# Reading a Basic Rim and a Nonpolar Strand: A Minibinder Against a Nitrilase-Family Domain

The target is a domain annotated as nitrilase/cyanide hydratase and apolipoprotein N-acyltransferase. The site poses a mixed chemical problem. Its strands offer small, nonpolar side chains that reward close, greasy contact, while lysines and arginines around them call for negative charge or hydrogen bonds. Tyrosines add flat aromatic surfaces with a polar edge. A binder must satisfy all three without burying a charge that has no partner.

Target sequence: MKSDLSERGETFREFWTERHLATLTTVRPDGTPHVVAVGVTVDFATGIARVITFRSSKKARMIKEAGEKGIPVAACQIDGPRWSTLEGRAVLREDPESVRDAENRYAARYRQPKPNPERVVIEITVTRVLGNA

The starting design is a 67-residue minibinder.

Starting sequence: EFVFDEDNISVSELAARFGDNKDLAFIVLDFATNGDTLSDLKKYDLSPSERDEVEDFLKEIKKRASQ

The predicted pose of the binder on its target:
């Protein structure tokens, strides 16, 4: 069941709106963790977090192989004493509308991404939130 | 040609190298996000000193990956 993040406090909203480096944790097919740096955007009303990448990246390939079921993932931000982790289930979206939407969200939080016909988006349905922010 | 991805770019190295200058860290992150190569650096609008810093870091990553 996805979380409605709009009811969390302003500190949470601010932390996920300010520009921060995040990590994305996934689990490799052999069971080992994969943790890499990503940019994340959060839609607080829908509880969807988004990470843009390219279709041949390792994280995109792992998620695509899981199909519509997706895989469990976690996205974490740490800034000194502040931290927040979004846990959820990720699926890969490759359709132009989803990609364009994710690119626009990324641009608003971070930077306008360069054109990339290989761009895809990881959509995370957030199910649990940890942290003090 | 060497293609940057998330496995080449360490979160701890980004933080250590660029510290609180997150603009440059996010540009380096874009290389992993886009699957860029060194030749793509010219597409980024950077000051000369910013370009040198990012290029040096990317070259270190590439050199390490080829060992």
């Amino acid at each position: 069941m996805k979380s409605d993040l709009s009811e969390r406090g302003e500190t949470f909203r601010e932390f996920w709106t300010e520009r921060h480096l995040a990590t994305l944790t996934t689990v490799r097919p052999d069971g080992t963790p994969h943790v890499v740096a990503v940019g994340v955007t959060v839609d607080f009303a829908t509880g969807i977090a988004r990470v843009i990448t390219f279709r041949s990246s390792k994280k995109a390939r792992m998620i695509k192989e899981a199909g519509e079921k997706g895989i469990p993932v976690a996205a974490c931000q740490i800034d000194g004493p502040r931290w927040s982790t979004l846990e959820g289930r990720a699926v890969l979206r490759e359709d132009p509308e989803s990609v364009r939407d994710a690119e626009n969200r990324y641009a608003a939080r971070y930077r306008q991404p360069k054109p990339n016909p290989e761009r895809v988006v990881i959509e995370i349905t957030v199910t649990r939130v940890l942290g003090n922010a | 040609e060497f293609v940057f991805d998330e496995d080449n770019i360490s979160v701890s190295e980004l933080a250590a190298r660029f510290g609180d200058n997150k603009d440059l860290a996010f540009i380096v992150l874009d290389f992993a996000t886009n699957g860029d190569t060194l030749s793509d650096l010219k597409k980024y609008d950077l000051s000369p000193s910013e370009r040198d810093e990012v290029e040096d870091f990317l070259k270190e990553i590439k050199k390490r990956a080829s060992q």

The binder's first loop runs past the target's H34, V36, K58 and K59. Its helix 1 meets T23 and A37, and its helix 2 lies across R19, L21, V38, Y106 and R111. Every structure and every outcome below is computed; none has been tested at the bench. Each trial is compared with the parent, the best design so far, and its replacements are carried forward only if the prediction improves.

## 1. F26K with L29V

This trial changes two helix 2 residues of the binder, F26 to lysine and L29 to valine. Together they are predicted to diminish binding, and the parent stays. In the parent, F26 lies against the target's R19, H20, L21 and Y110, while L29 covers A37 and V38. The variant's placement is too uncertain to show new contacts. A likely factor is that K26 brings positive charge close to R19, but the pair cannot be separated.

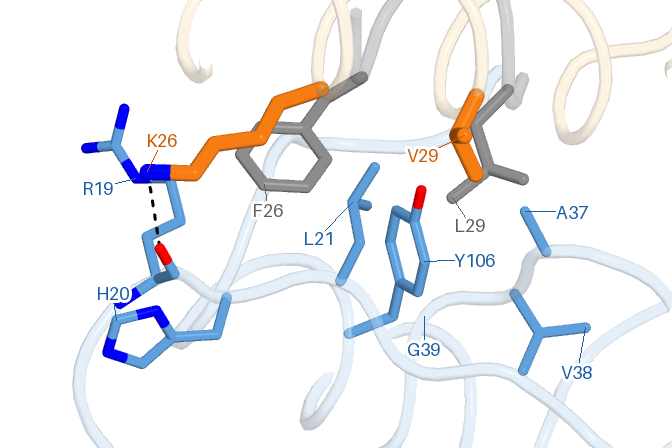
Close-up of F26K and L29V near the target's R19, L21, A37 and V38, with old side chains gray, new ones orange and target residues blue. Here and below, any dashes link polar atoms that lie close in one sampled model; some don't hold up in repeat predictions, and the text doesn't count them.

## 2. F4L with I27M

Here F4, in the binder's first loop, becomes leucine, and I27, on helix 2, becomes methionine. The pair is a far poorer predicted binder, so the parent is kept. F4 only grazes the target's F54, and I27 rests on R111. Both replacements are nonpolar for nonpolar, and the variant has no reliable modelled pose. The contacts therefore don't explain the size of the loss or assign it to either residue.

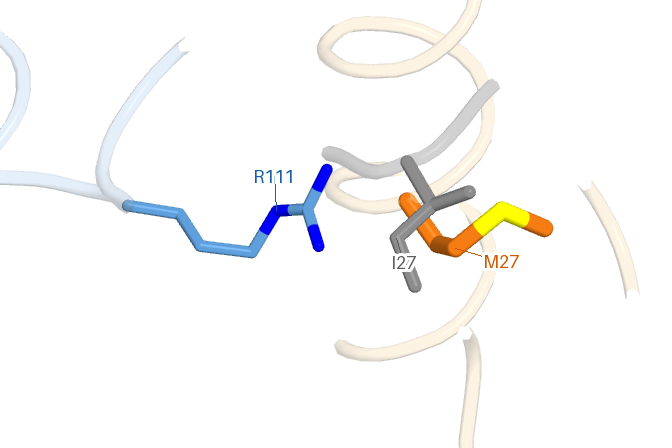
Close-up of I27M beside the target's R111.

## 3. I27T

Threonine replaces I27 alone. The change is predicted to leave binding about where it was, and it is not carried forward. I27 packs against the target's R111; T27 makes a hydrogen bond to the same arginine. Elsewhere the binder's V3 gains contact with F54, and V11 with V36. One plausible reading is that a polar contact stands in for a nonpolar one, since arginine can accommodate both.

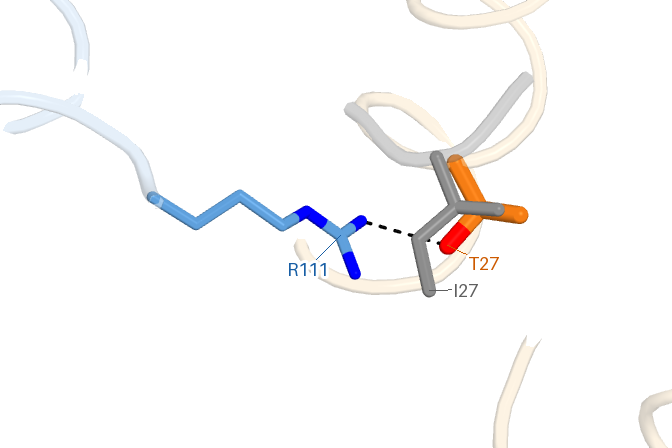
Close-up of I27T and the target's R111.

## 4. N34F

N34, near the end of helix 2, becomes phenylalanine. This replacement is predicted to diminish binding, and the parent remains. N34 has two polar links to the target: its backbone hydrogen-bonds to N116 and its side chain to R119. Phenylalanine's side chain cannot form the second. That loss may contribute, though the model gives no dependable position for F34.

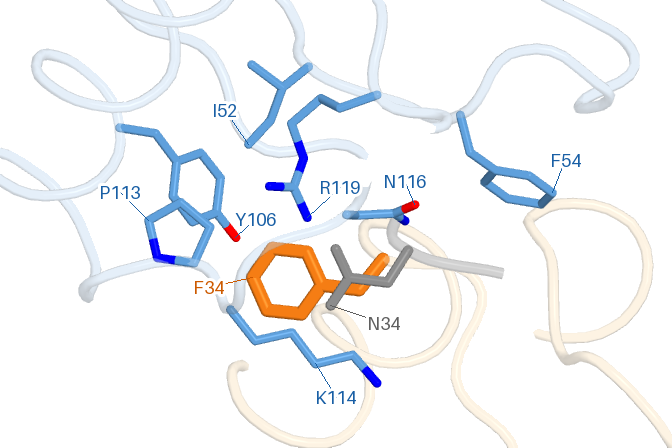
Close-up of N34F among target residues including Y106, K114, N116 and R119.

## 5. E6T

In the first loop, threonine replaces E6. The replacement is predicted to boost binding by a large margin, and E6T enters the parent. E6 forms a salt bridge with the target's K59, hydrogen-bonds to the backbone of K58 and K59, and touches H34 and V36. T6 instead hydrogen-bonds to the backbone of A37 and to K59. Its neighbor D7 now forms a salt bridge with K59 and reaches the K58 backbone, while giving up its hydrogen bond to H34. The inference is that a small, neutral side chain suits position 6 when D7 can supply the charge for K59.

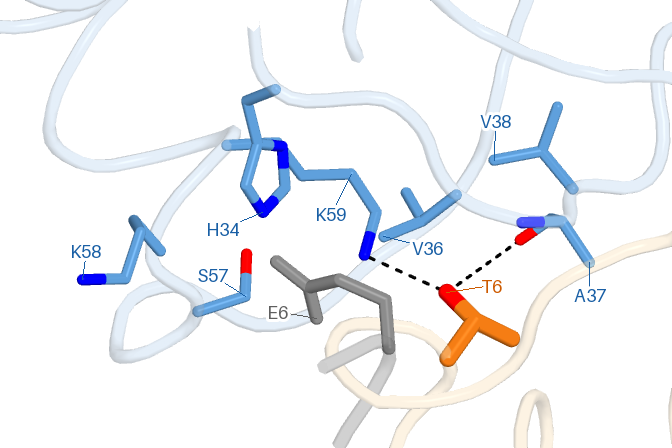
Close-up of E6T near the target's H34, A37, K58 and K59.

## 6. I9V with A25F

I9, at the end of the first loop, becomes valine, and A25, on helix 2, becomes phenylalanine. The combination is predicted to diminish binding severely; the parent stands. I9 pairs backbone to backbone with the target's A37 and also packs against it, whereas A25 only brushes L21. The variant's pose is unclear. Valine is a mild change and phenylalanine a bulky one, so A25F may crowd the helix, but the trial doesn't isolate it.

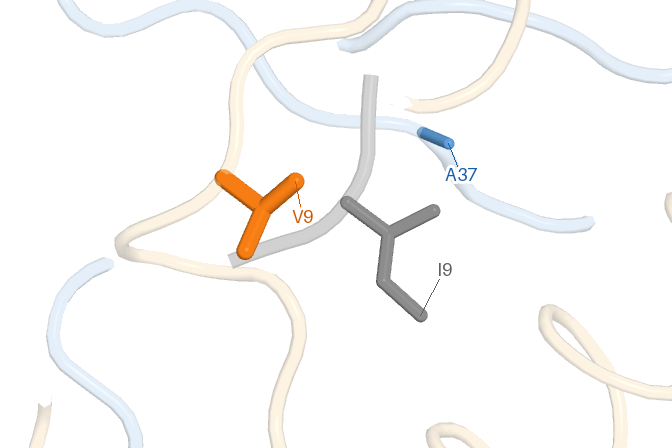
Close-up of I9V beside the target's A37.

## 7. T33Q

Glutamine replaces T33 on helix 2. The result is a poorer predicted binder, and the parent is unchanged. T33 touches the target's I52 and Y106, hydrogen-bonds to Y106, and uses its backbone to hydrogen-bond to R119. Q33 keeps the packing but loses both hydrogen bonds, and the salt bridge between the binder's D40 and K114 disappears too. The longer side chain probably fits less well here.

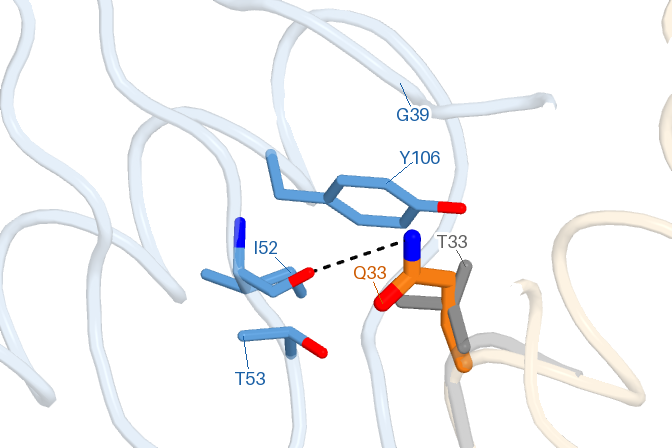
Close-up of T33Q near the target's G39, I52, T53 and Y106.

## 8. F4I with D7T

Two loop residues change: F4 to isoleucine and D7 to threonine. Binding is predicted to fall sharply, so neither is kept. F4 has only slight contact with the target's F54. D7 does more, with a salt bridge to K59, a hydrogen bond to the K58 backbone and packing on S57 and K58. Threonine has no negative charge to offer K59, a probable cost, though F4I may share in the loss and no new contacts can be read with confidence.

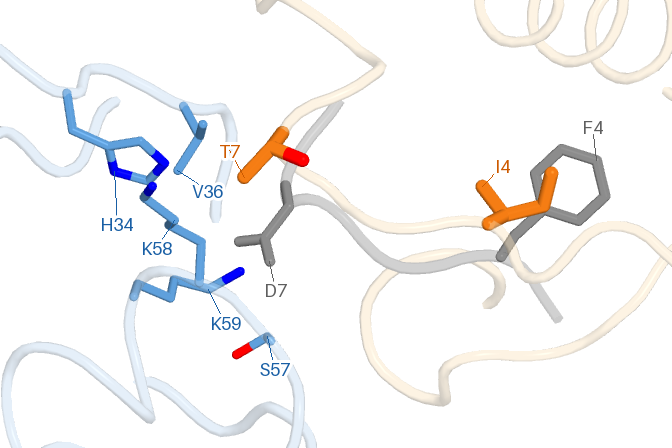
Close-up of D7T and F4I near the target's S57, K58 and K59.

## 9. I9E

I9 is replaced alone, this time by glutamate. The variant is a far poorer predicted binder, and the parent stays in place. The residue being replaced packs on the target's A37 and pairs with its backbone. Glutamate puts a negative charge against a small nonpolar side chain, which probably carries a penalty. The variant's own pose is unreliable, so the fate of the backbone pairing is unknown.

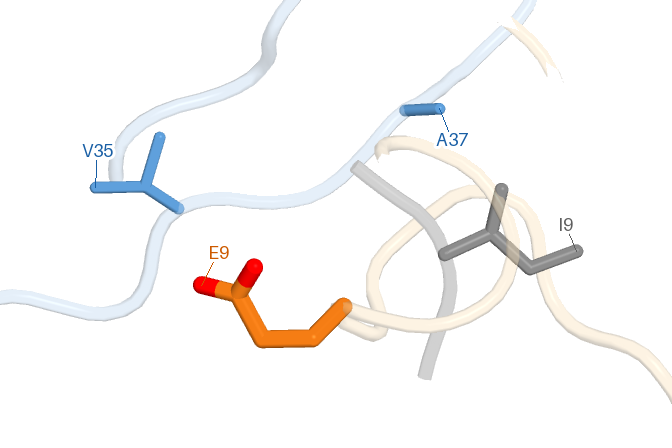
Close-up of I9E laid onto the earlier design's pose, near the target's V35 and A37.

## 10. D23K

On helix 2, lysine replaces D23. Predicted binding is essentially unchanged, and the parent is retained. D23 forms a salt bridge with the target's R19; K23, carrying the same charge as R19, finds no lasting partner. V11 moves from L21 toward V36, and D7 gains a hydrogen bond to the K59 backbone. These shifts may offset the lost bridge, which seems not to be decisive in this parent.

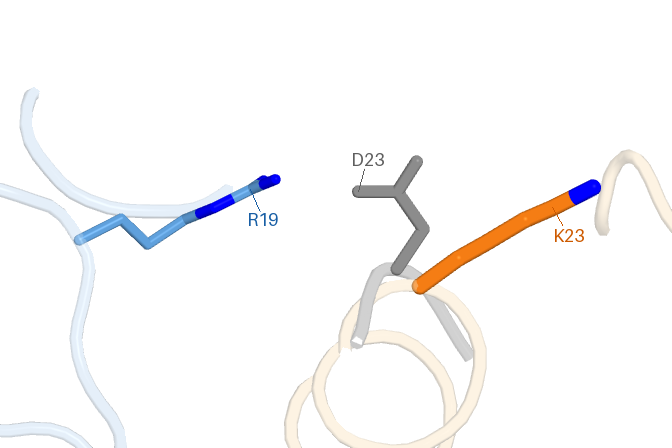
Close-up of D23K and the target's R19.

## 11. F26Q with L29H

Both helix 2 residues from the first trial change again, F26 to glutamine and L29 to histidine. This pair is predicted to weaken binding greatly, leaving the parent as it was. F26 still covers the target's R19, H20, L21 and Y110, and L29 now touches L21, V38, G39 and Y110. Two polar side chains replace two nonpolar ones on a largely nonpolar patch, a likely mismatch. Their separate shares remain unknown, as does the variant's exact placement.

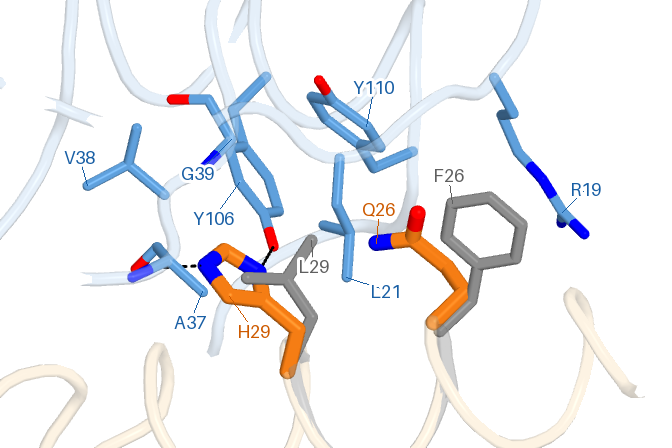
Close-up of L29H and F26Q near the target's R19, L21, V38 and Y110.

## 12. D7A with G35E

D7 becomes alanine, and G35, in the loop after helix 2, becomes glutamate. The double variant is a much poorer predicted binder, and the parent holds. D7 links to the target's K59 by charge and to the K58 backbone by a hydrogen bond; alanine's side chain can do neither. G35 makes only marginal contact with F54 and K114. Losing the acid at position 7 is a reasonable suspect, but G35E clouds the comparison, and the pose is not trustworthy.

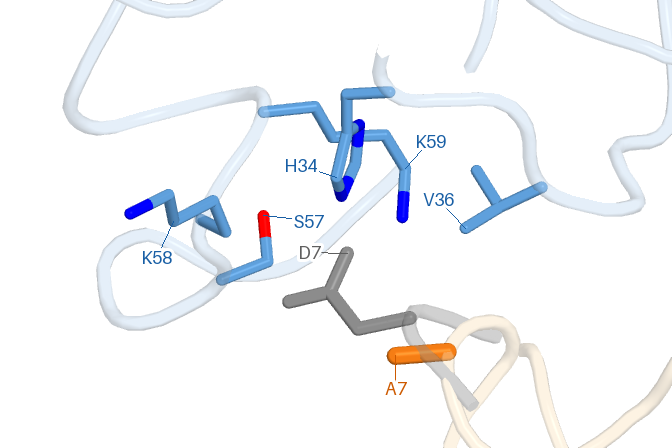
Close-up of D7A near the target's H34, S57, K58 and K59.

## 13. N34F with K43T

N34F returns, now in the parent carrying T6 and joined by threonine for K43 on helix 3. The pair is predicted to boost binding, and both replacements are carried forward. N34 packs on the target's K114 and hydrogen-bonds to its backbone. F34 instead covers Y106, R111, Q112 and P113, while its backbone hydrogen-bonds to N116. K43 merely skims R111; T43 hydrogen-bonds to K114. T33 loses its hydrogen bonds to Y106 and R119. Aromatic packing on Y106 and P113 probably helps, but whether F34 needs T43, T6 or both is unresolved.

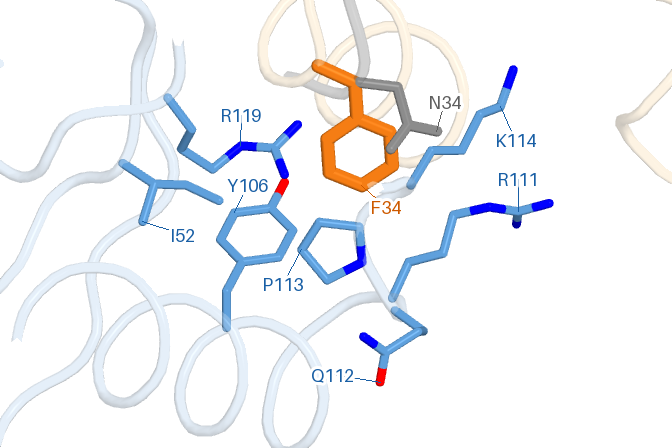
Close-up of N34F near the target's Y106, R111, Q112 and P113.

## 14. D23R

Arginine takes the place of D23. In this parent the replacement is predicted to diminish binding drastically, and it is dropped. It removes the salt bridge with the target's R19 and sets positive charge near positive charge. Repulsion is a plausible contributor, yet D23K posed the same problem at little predicted cost. The contacts don't account for the difference, especially as the two trials have different parents.

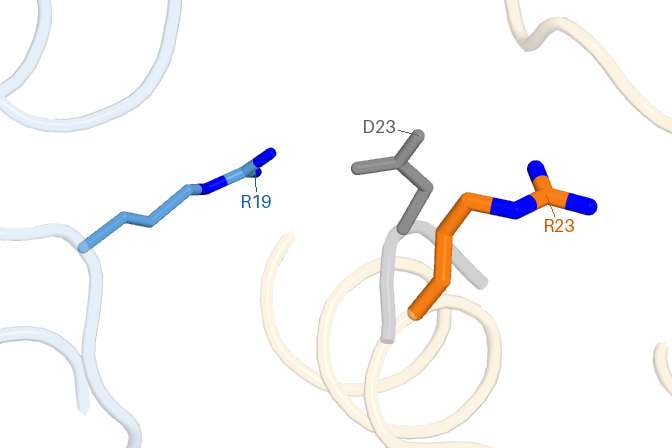
Close-up of D23R and the target's R19.

## 15. D30E

D30, on helix 2, becomes glutamate, one carbon longer with the same charge. It is a far poorer predicted binder, so D30 stays. D30 hydrogen-bonds to the target's Y106 and packs on Y106 and R111. E30 keeps the packing and gains a salt bridge with R111 but loses the hydrogen bond. Further away, T6 lets go of the A37 backbone, V11 of A22 and L29 of Y110. The extra length apparently disturbs the fit more than the new bridge repays.

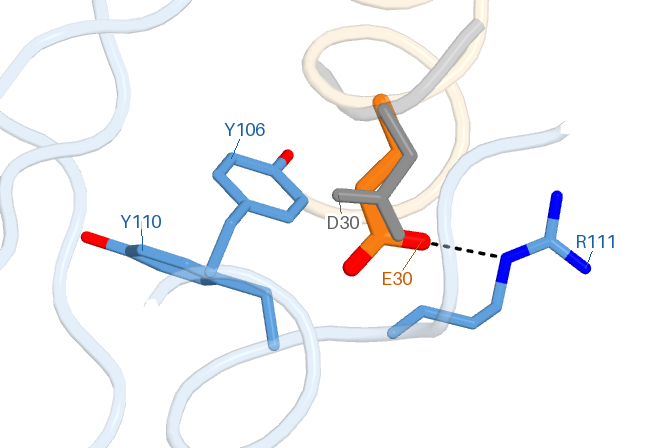
Close-up of D30E near the target's Y106, Y110 and R111.

## 16. F26W with G35L

Tryptophan replaces F26, and leucine replaces G35. Together they are predicted to impair binding heavily, and the parent is untouched. F26 contacts the target's R19, H20, L21 and Y110, while G35 just reaches F54. Tryptophan remains aromatic but is larger, so it may overfill the space; leucine in place of glycine may also strain the loop. With no settled pose, neither can be singled out.

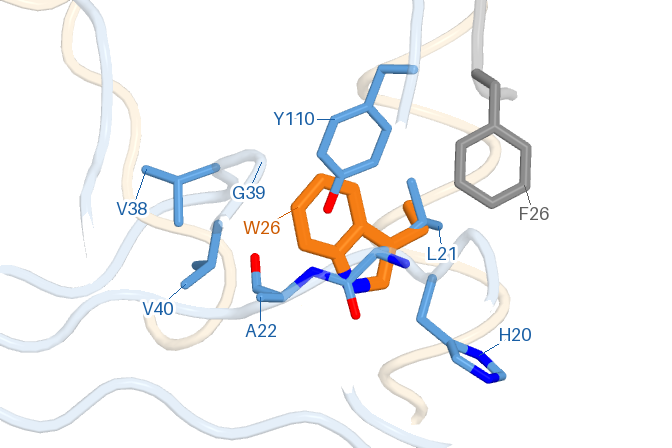
Close-up of F26W laid onto the earlier design's pose, near the target's H20, L21, V38 and Y110.

## 17. T6E

Glutamate returns at position 6, now in the parent with F34 and T43. Predicted binding drops by a large margin, and T6 is kept. T6 hydrogen-bonds to the target's K59 and the A37 backbone and packs on A37. E6 forms a salt bridge with K59 and touches V36, but D7 loses its own bridge to K59 and I9 its backbone pairing with A37. The two neighboring acids probably compete for one lysine.

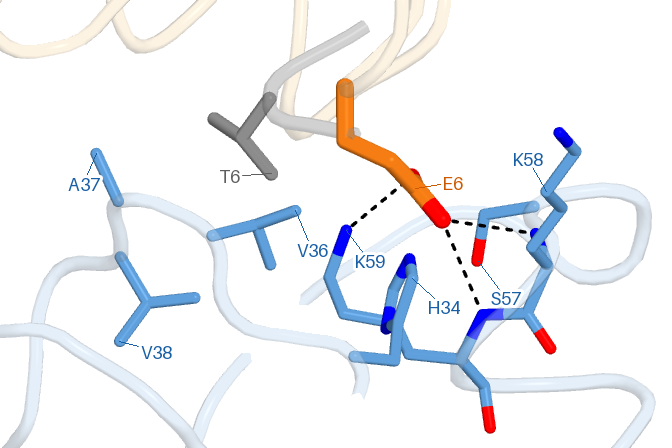
Close-up of T6E near the target's V36, A37, K58 and K59.

## 18. T6E with T33Q

This trial joins glutamate at position 6 to glutamine at position 33. The double variant is a far poorer predicted binder, and the parent stands. E6 regains broad contact with the target's H34, V36, K58 and K59, including the salt bridge. Q33 hydrogen-bonds to Y106 and the G39 backbone, but loses its packing on I52. D7 shifts its charge from K59 to K58, and I9 again loses its pairing with A37. The new contacts evidently don't compensate, though the model doesn't show why.

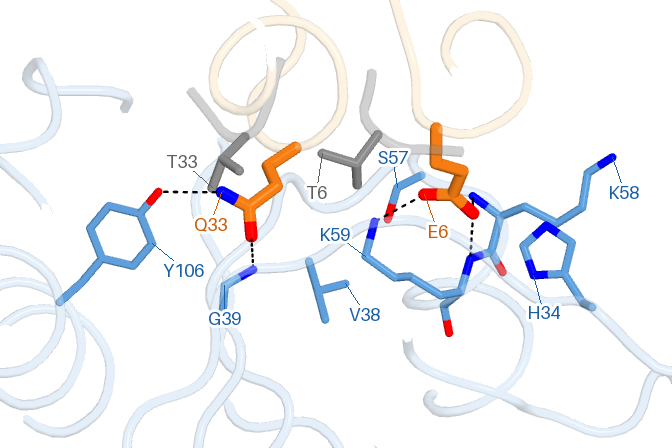
Close-up of T6E and T33Q near the target's G39, K58, K59 and Y106.

## The overall best design

The best design is the parent from trial 13, which carries E6T, N34F and K43T. It is predicted to bind far better than the starting design, with a confidently modelled interface.

Final sequence: EFVFDTDNISVSELAARFGDNKDLAFIVLDFATFGDTLSDLKTYDLSPSERDEVEDFLKEIKKRASQ

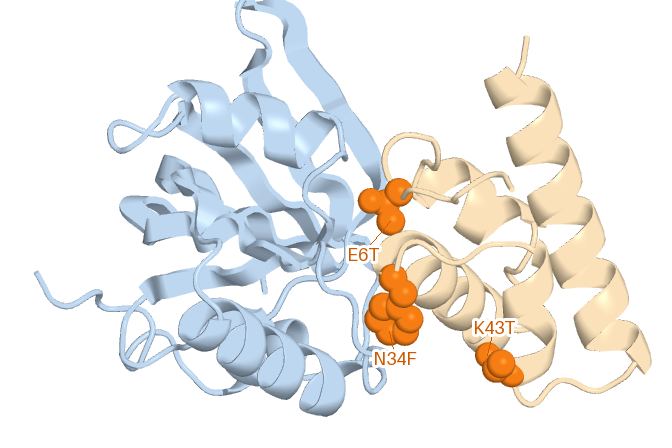
The whole final complex, with the target pale blue, the binder pale orange and the side chains that differ from the start as orange spheres.

## What this target wants from a binder

The predictions favor a first loop that divides its work. Position 6 wants a small, neutral, polar side chain: threonine outranks glutamate in both direct comparisons, despite glutamate's salt bridge with K59. Position 7 appears to want aspartate to serve K59 and the K58 backbone, although both of its replacements came with other changes. Position 9 wants a nonpolar residue against A37. Glutamate there is strongly disfavored, while valine remains untested on its own.

On helix 2, phenylalanine at 26 and leucine at 29 cover the patch around L21, V38 and Y110. Polar substitutes fare poorly, but always in pairs, and tryptophan at 26 was tried only alongside G35L. Position 30 favors aspartate over the longer glutamate, and position 33 favors threonine over glutamine. Position 27 accepts isoleucine or threonine beside R111. At position 23, aspartate is the safer choice opposite R19: lysine is tolerated in one parent, arginine strongly disfavored in another.

Position 34 depends on its surroundings. Phenylalanine is unfavorable in the starting design but part of an improvement once T6 is present and T43 arrives with it. Acids at 36 and 40 face K114 in the final model, a sensible charge match that no trial tests directly.

What to avoid is charge against A37, added bulk or length where the fit is already close, and the assumption that a new salt bridge must pay for the contacts it displaces.